# Shaping a helical minibinder against a perlucin-like protein

A lone tryptophan marked the site, set among strands rich in leucine and isoleucine, with helices and loops nearby. The target was a perlucin-like protein from Anastrepha, possibly a single domain of it, and the binder had 71 residues in three helices. All structures and outcomes here were computed, and none came from an assay.

Target sequence: MLKQLVKIFTLICVSSTGSLVAKGDESSNNRKIETLTVEIGGNIYLIWNDEKLSWWAARDFCTERQMKLVSLQTEEKSKQLNDFLQAHNLVDSPELGNDFIYWTSGTDQKHDGKFVWNGAENEEFTFTNWLPGMPDNWRGDEHCVEIGFKELGKWNDNRCRYHRHFICEVSHLVNAGIVKNN

Starting binder: MSDEEILSKLLIILQLVVTSPDEAFDETSDFMQSFVESAAKQVKNNEKIQALIKQILSQIEDRRKKNEKKQ

This is the structural model for those sequences.
Amino acid sequence: MLKQLVKIFTLICVSSTGSLVAKGDESSNNRKIETLTVEIGGNIYLIWNDEKLSWWAARDFCTERQMKLVSLQTEEKSKQLNDFLQAHNLVDSPELGNDFIYWTSGTDQKHDGKFVWNGAENEEFTFTNWLPGMPDNWRGDEHCVEIGFKELGKWNDNRCRYHRHFICEVSHLVNAGIVKNN
Amino acid sequence: MSDEEILSKLLIILQLVVTSPDEAFDETSDFMQSFVESAAKQVKNNEKIQALIKQILSQIEDRRKKNEKKQ
């Protein structure tokens, strides 16, 4: 018990990036530093790489942890997140053997063709960063928004039942509370 | 510790709370809670860090409740 507490303190003291720093040579291909908690530009994200989920399961995973699927409302937020993903090789790259494509909160499930960032207010898209030719709603069946398919940081509409990695963010209730107190 | 160092450590704790197996979580959750509560006293004027602290404490409580139901 006490020895485990000391080990946790050691891990906390060594890490400065929000990642676990214990660089074990334990060769588990599926666990490897892929899941991160990180602060980027004032936003806190959980980048969940341990498994792929449907869009609904990913949304529920986030909300059960008092988070939400990431929303990319601004160019600045989108760029900052994409730059981090690229710097950590969390990208869809056959050369690296990686297939990191992430669900966001973006969806048009309630009104076909009208995309929102799913959440308490279902904020309509203003800034967009679609792949060329997207959204195309292939076969009338693509209602959820992913990032990283084919081009880093570009958006694609896809079938919500497909399994993707995903990104949660801490709720903006703190920021809303701060703004209200101003 | 500086607010930046405290934030770093809180992010590691959040990741541990989310990713740890139930046995490791049960063995370490009291320590993690004590650290987070101590951090709250050190950063009273940092609302962003206070919000993260509330999030982590809520997550620890939720996992404890889920683990009790598995008994």

The model could not place the starting binder with confidence. Each variant was built on the working design, the best so far, and compared with it. Swaps always refer to the binder.

## Helix 1 and the target strands

The first variant, I12V, left the predicted likelihood of binding about the same. Valine removed one carbon from a branched side chain in helix 1, but neither version had a reliable pose to interpret.

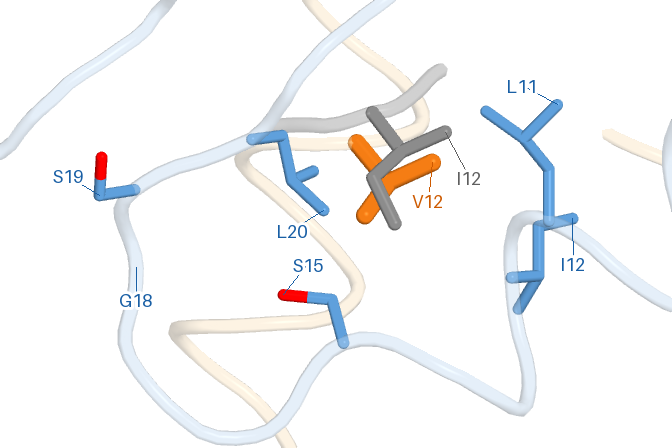
I12V near target L11, I12 and L20, with the old side chain gray, the new one orange and target residues blue. Throughout, dashed lines are the polar contacts of just the one model drawn; some don't hold up in repeat predictions, and the text doesn't count them.

T19Y with L52A was disfavored by the calculation. The pair added an aromatic ring to helix 1 and trimmed a leucine from helix 3. With the binder still unplaced, contacts could not explain the decline.

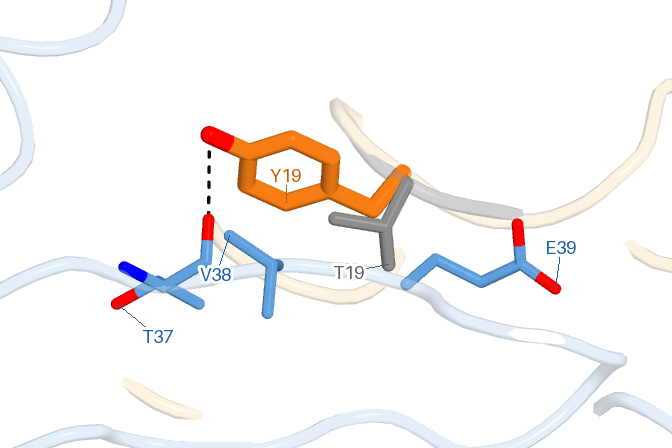
T19Y near target T37, V38 and E39, with the old binder laid onto the new pose.

Q15H made the binder more likely to bind, by the model, and became the working design. A defined pose emerged, with the histidine lying against target A22, T35 and T37 and hydrogen bonding to T37. Its ring, stiffer than glutamine and still polar, probably suited this patch of small side chains and hydroxyls.

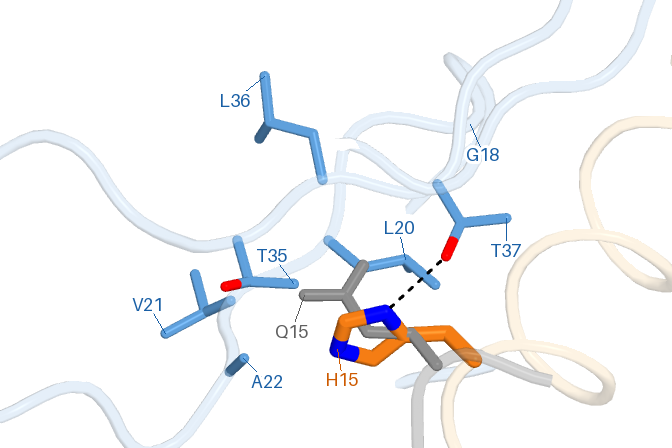
Q15H with target A22, T35 and T37.

For L11N, E27P and F31L together, the predicted effect was strongly negative. Binder L11 had rested on target T37, E39 and I44, binder E27 had met target M1, and binder F31 had grazed target I8. The pose became uncertain. Lost nonpolar surface or a proline disturbing helix 2 could each have contributed.

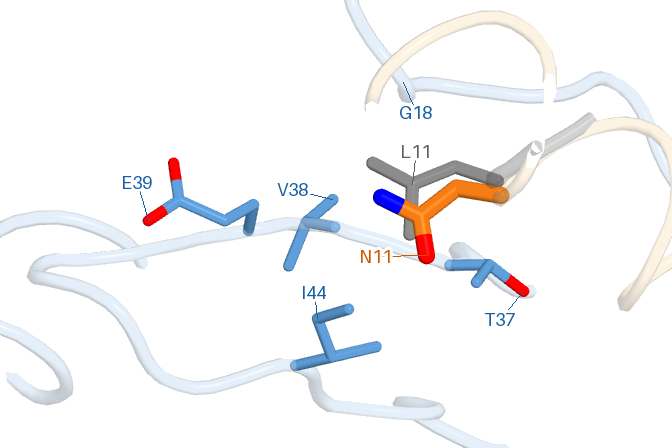
L11N near target T37, E39 and I44, with the variant laid onto the earlier pose.

## The flanking helices and the target rim

Q55T with Q59L, both in helix 3, made little difference to expected affinity and was not kept. The glutamines had hydrogen bonded to the backbone around target R65 and Q66. Those bonds disappeared: the threonine only brushed the surface, while the leucine stayed against R65. New contacts from binder V18 to target W48 and binder S58 to target Q66 may have compensated.

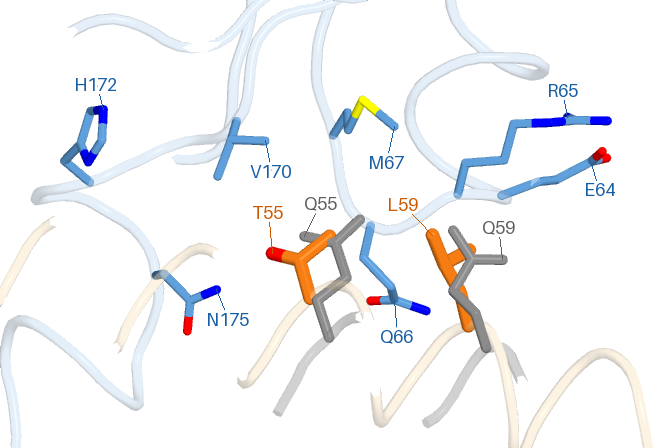
Q55T and Q59L near target R65, Q66 and V170.

The calculation was similarly indifferent to L16Y, which was set aside. Tyrosine met target I8, as leucine had. Binder H15 gained contact with target K23 while binder T19 lost target W48, an apparently even trade.

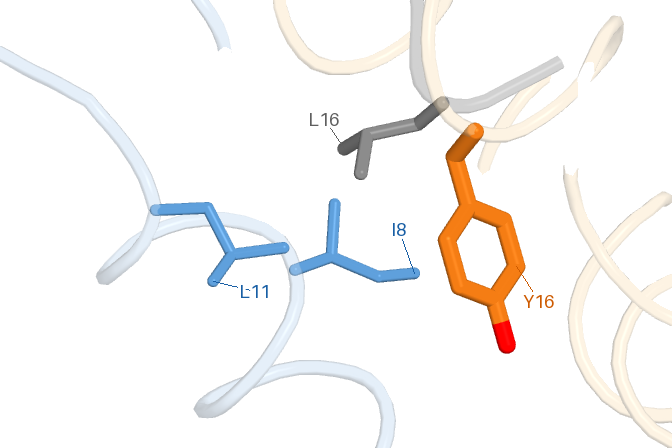
L16Y with target I8 and L11.

E27H with Q59R was expected to reduce affinity sharply. Binder E27 had touched target M1, and binder Q59 had lain along target R65, bonding to its backbone. No dependable pose remained. Placing one arginine beside another may have caused repulsion, although the histidine could also have mattered.

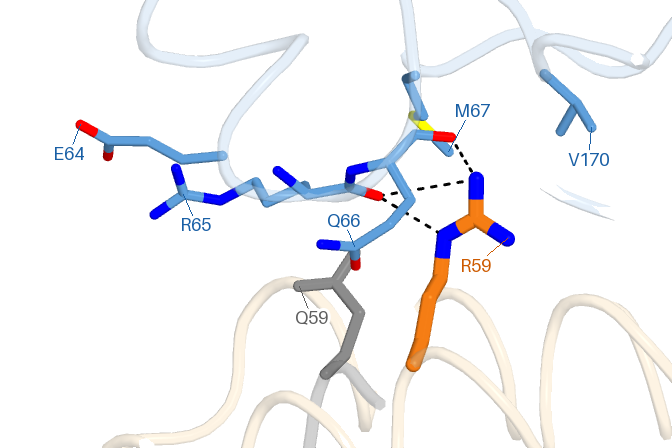
Q59R near target E64, R65 and Q66.

E27K alone had an essentially neutral predicted effect and was not adopted. Where glutamate had rested against target M1, lysine only skimmed M1 and Q4. Tolerance of this charge reversal suggested that the acid at position 27 was dispensable.

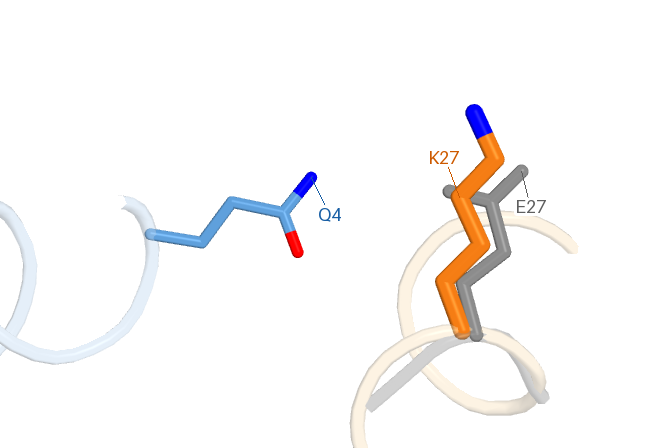
E27K near target Q4, with the old binder laid onto the new pose.

With S8K, L14E and D62N, the binder was far less likely to bind, by the model, and lost its defined placement. Binder S8 had grazed target S16 and G18, binder L14 had covered target T37 and M67, and binder D62 had hydrogen bonded to target Q66. Burying a carboxylate in place of leucine was a plausible cost, though no swap was isolated.

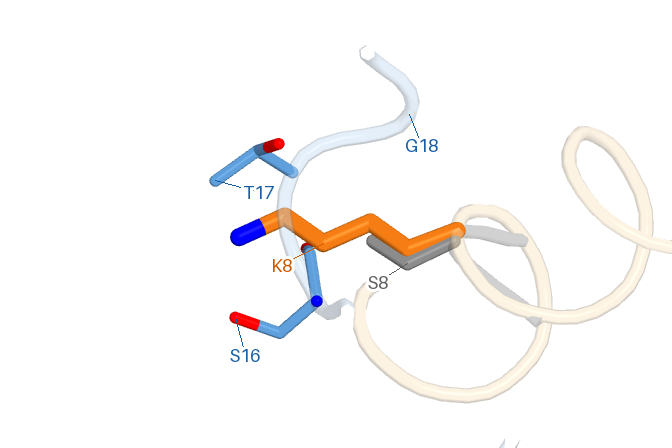
S8K near target S16, T17 and G18, with the variant laid onto the earlier pose.

The calculation strongly disfavored F31H with Q59E, and again could not settle on a pose. Histidine made the ring near target I8 more polar. Glutamate lacked the amide donor with which glutamine could bond to the backbone of target R65, and it brought negative charge near target E64. Either change might have been responsible.

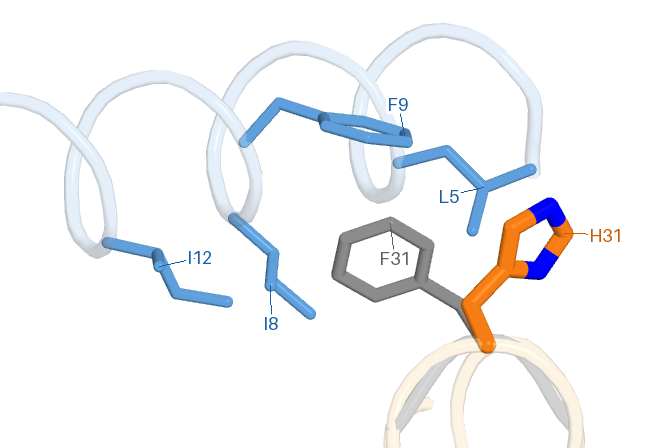
F31H near target L5, I8 and F9, with the variant laid onto the earlier pose.

K48F, A51F and L52F together had a large negative predicted effect. In helix 3, the original lysine and alanine had lightly touched target G42 and L173, respectively, and the leucine had sat against target I44. Three closely spaced rings may have been too bulky here, but the variant gave no trustworthy pose to confirm that.

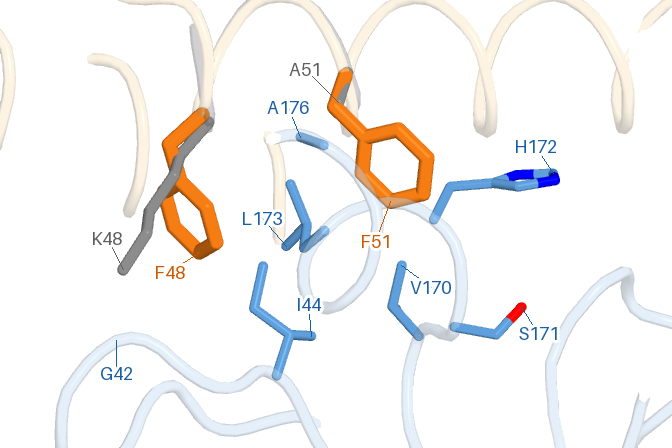
K48F and A51F near target G42, I44 and L173, with the variant laid onto the earlier pose.

A steep drop in affinity was also expected for S8N, L11H and Q59E. Position 8 had been peripheral, whereas binder L11 had covered target T37, E39 and I44 and binder Q59 had engaged target R65. The placement became unreliable. Both a polar residue at 11 and glutamate at 59 had appeared in earlier losing combinations, so each remained suspect.

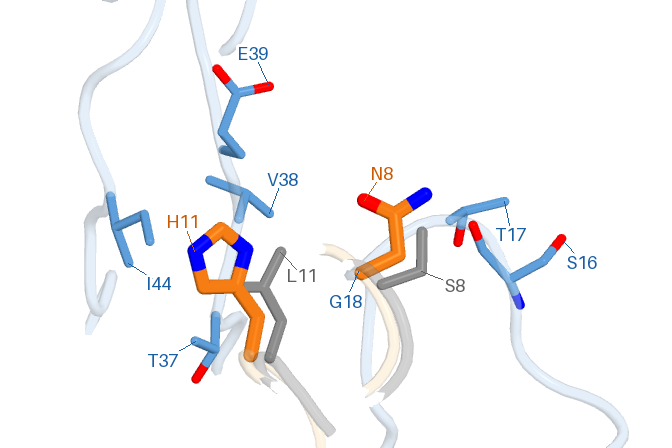
L11H and S8N near target G18, T37 and I44, with the variant laid onto the earlier pose.

## The nonpolar face and its edges

I12G with L16F was expected to enhance affinity greatly, and both swaps were carried forward. Binder I12 had leaned on target L20, whereas glycine only skimmed target I8, I12 and A22. Phenylalanine kept the leucine's contact with target I8 and added Q4. Binder L7 now reached target L20, and binder L11 reached target V21 and A22.

Removing the side chain at 12 may have let helix 1 settle differently, despite glycine's usual cost to a helix. The earlier I12V and L16Y variants involved different side chains, so neither separated the two contributions.

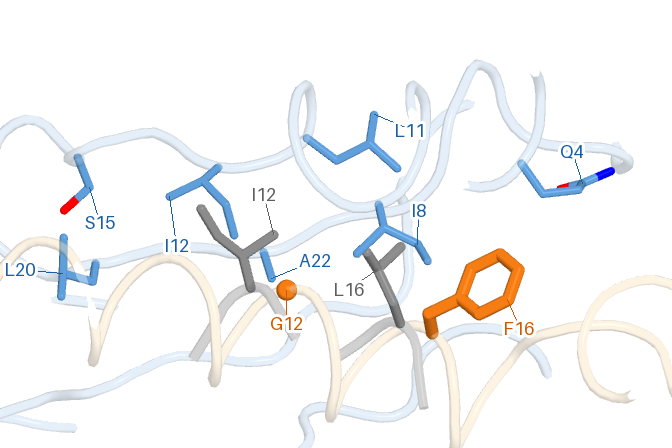
I12G and L16F with target Q4, I8, I12, L20 and A22.

S34D, K48M and Q55T were strongly favored by the calculation and entered the working design. Position 34 had no persistent target contact before or after. Binder K48 had formed a salt bridge with target E39 and touched G42; methionine gave up the bridge but lay against E39, G42 and I44. Threonine lost the glutamine's backbone hydrogen bonds while staying against target Q66 and V170.

Elsewhere, binder L14, V18 and S58 gained target T37, W48 and Q66, respectively, while binder L11 left target V21 and A22 and binder F35 left target F9. A flexible nonpolar chain may have suited position 48 better than a charge, but the credit belonged to the set.

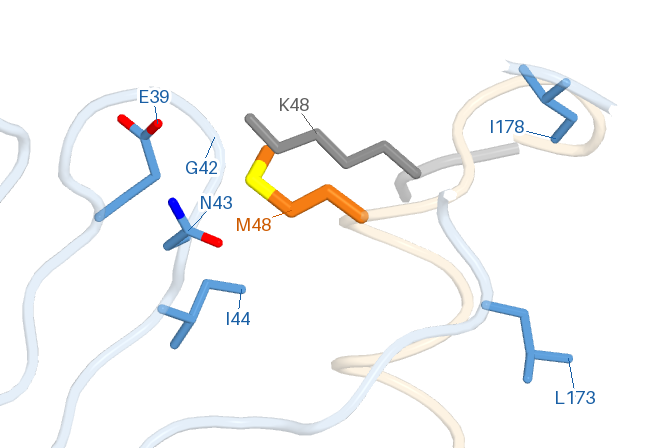
K48M with target E39, G42 and I44.

L14F with L52F left the binder much less likely to bind, by the model. Position 14 shifted from target T37 to M67, and position 52 kept target I44 while adding V170. Binder M48, however, lost target E39 and G42, and binder Q59 lost its bond to the target R65 backbone. The larger rings may have displaced helix 3.

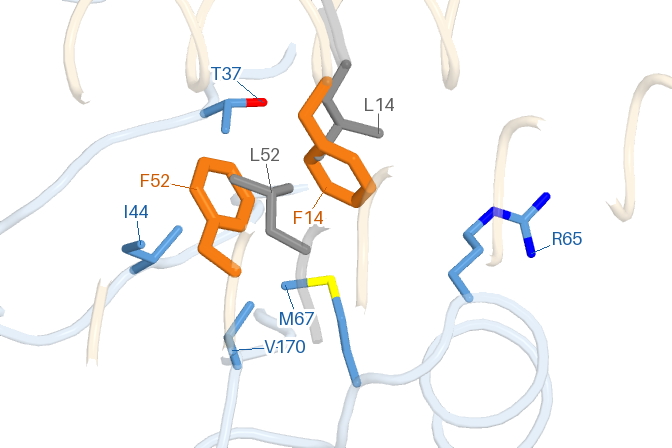
L52F and L14F with target T37, I44, M67 and V170.

The predicted effect of K9L, V18F and D62T was heavily negative. Leucine met target F9 as lysine had, and threonine lost the aspartate's faint contact with target E64 and Q66. Binder V18 had sat against target L46 and W48; phenylalanine kept L46 but exchanged W48 for R65 and M67. Binder A24 and F31 also lost target Q4 and F9, respectively, suggesting that the disturbance spread to helix 2.

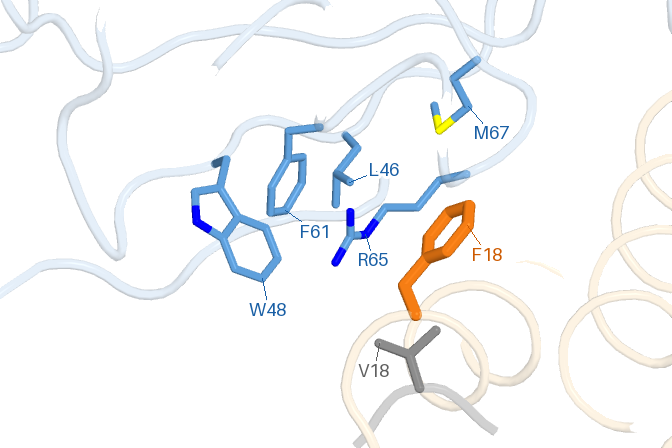
V18F with target L46, W48, R65 and M67.

E37R, S58G and Q59Y were together expected to enhance affinity, and were kept. Position 37 stayed out of sustained contact, and glycine loosened the serine's contact with target Q66. Tyrosine gave up the backbone bond to target R65 but lay against both E64 and R65, where a neutral ring could plausibly cover their aliphatic stems. Binder V18 moved from target W48 to R65, and binder E27 met target M1 and bonded to its backbone. No swap could be credited alone.

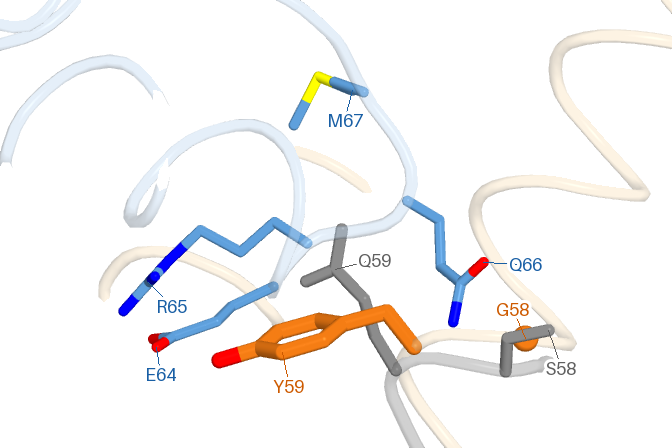
Q59Y and S58G with target E64, R65 and Q66.

## The whole interface

That variant was the best overall, with a confidently modelled interface and a far higher predicted likelihood of binding than the start. It carried I12G, Q15H, L16F, S34D, E37R, K48M, Q55T, S58G and Q59Y.

Final binder: MSDEEILSKLLGILHFVVTSPDEAFDETSDFMQDFVRSAAKQVKNNEMIQALIKTILGYIEDRRKKNEKKQ

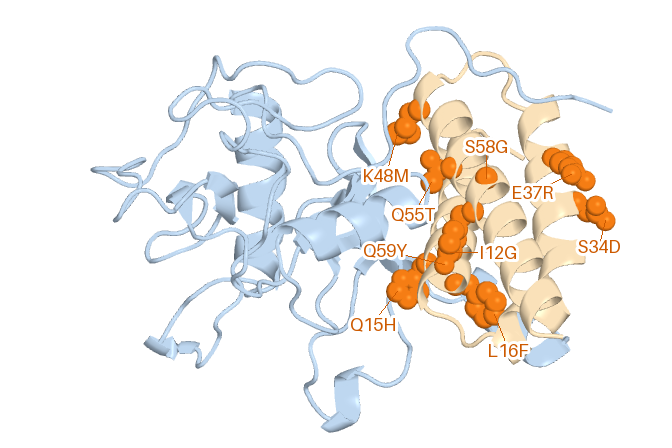
The final complex, with the target pale blue, the binder pale orange and side chains changed from the start as orange spheres.

Against this target, the predictions favored a largely nonpolar helix 1 with a polar anchor. Binder H15, the only gain traced to a single swap, hydrogen bonded to target T37 and the A22 backbone. Around it, binder leucines 7, 11 and 14 covered target L20, T37, V38 and E39, while the compact binder V18 and T19 met target L46 and W48. Glycine at 12 was favored together with phenylalanine at 16, whose ring lay against target Q4 and I8. From helix 2, binder F31 and M32 covered target L5, I8 and F9.

In helix 3, the calculation preferred methionine at 48 and leucine at 52 against target I44. Threonine at 55 lay against target V170 and, in the final model, bonded to the Q66 backbone. Uncharged residues fared best at 59, with tyrosine beside target E64 and R65.

The changes to avoid were polar residues at binder positions 11, 14 and 31, charge at 59, phenylalanine at 14, 18 or 52, and alanine at 52. Each was disfavored only in combination with other swaps, so these cautions remained inferences from the predictions.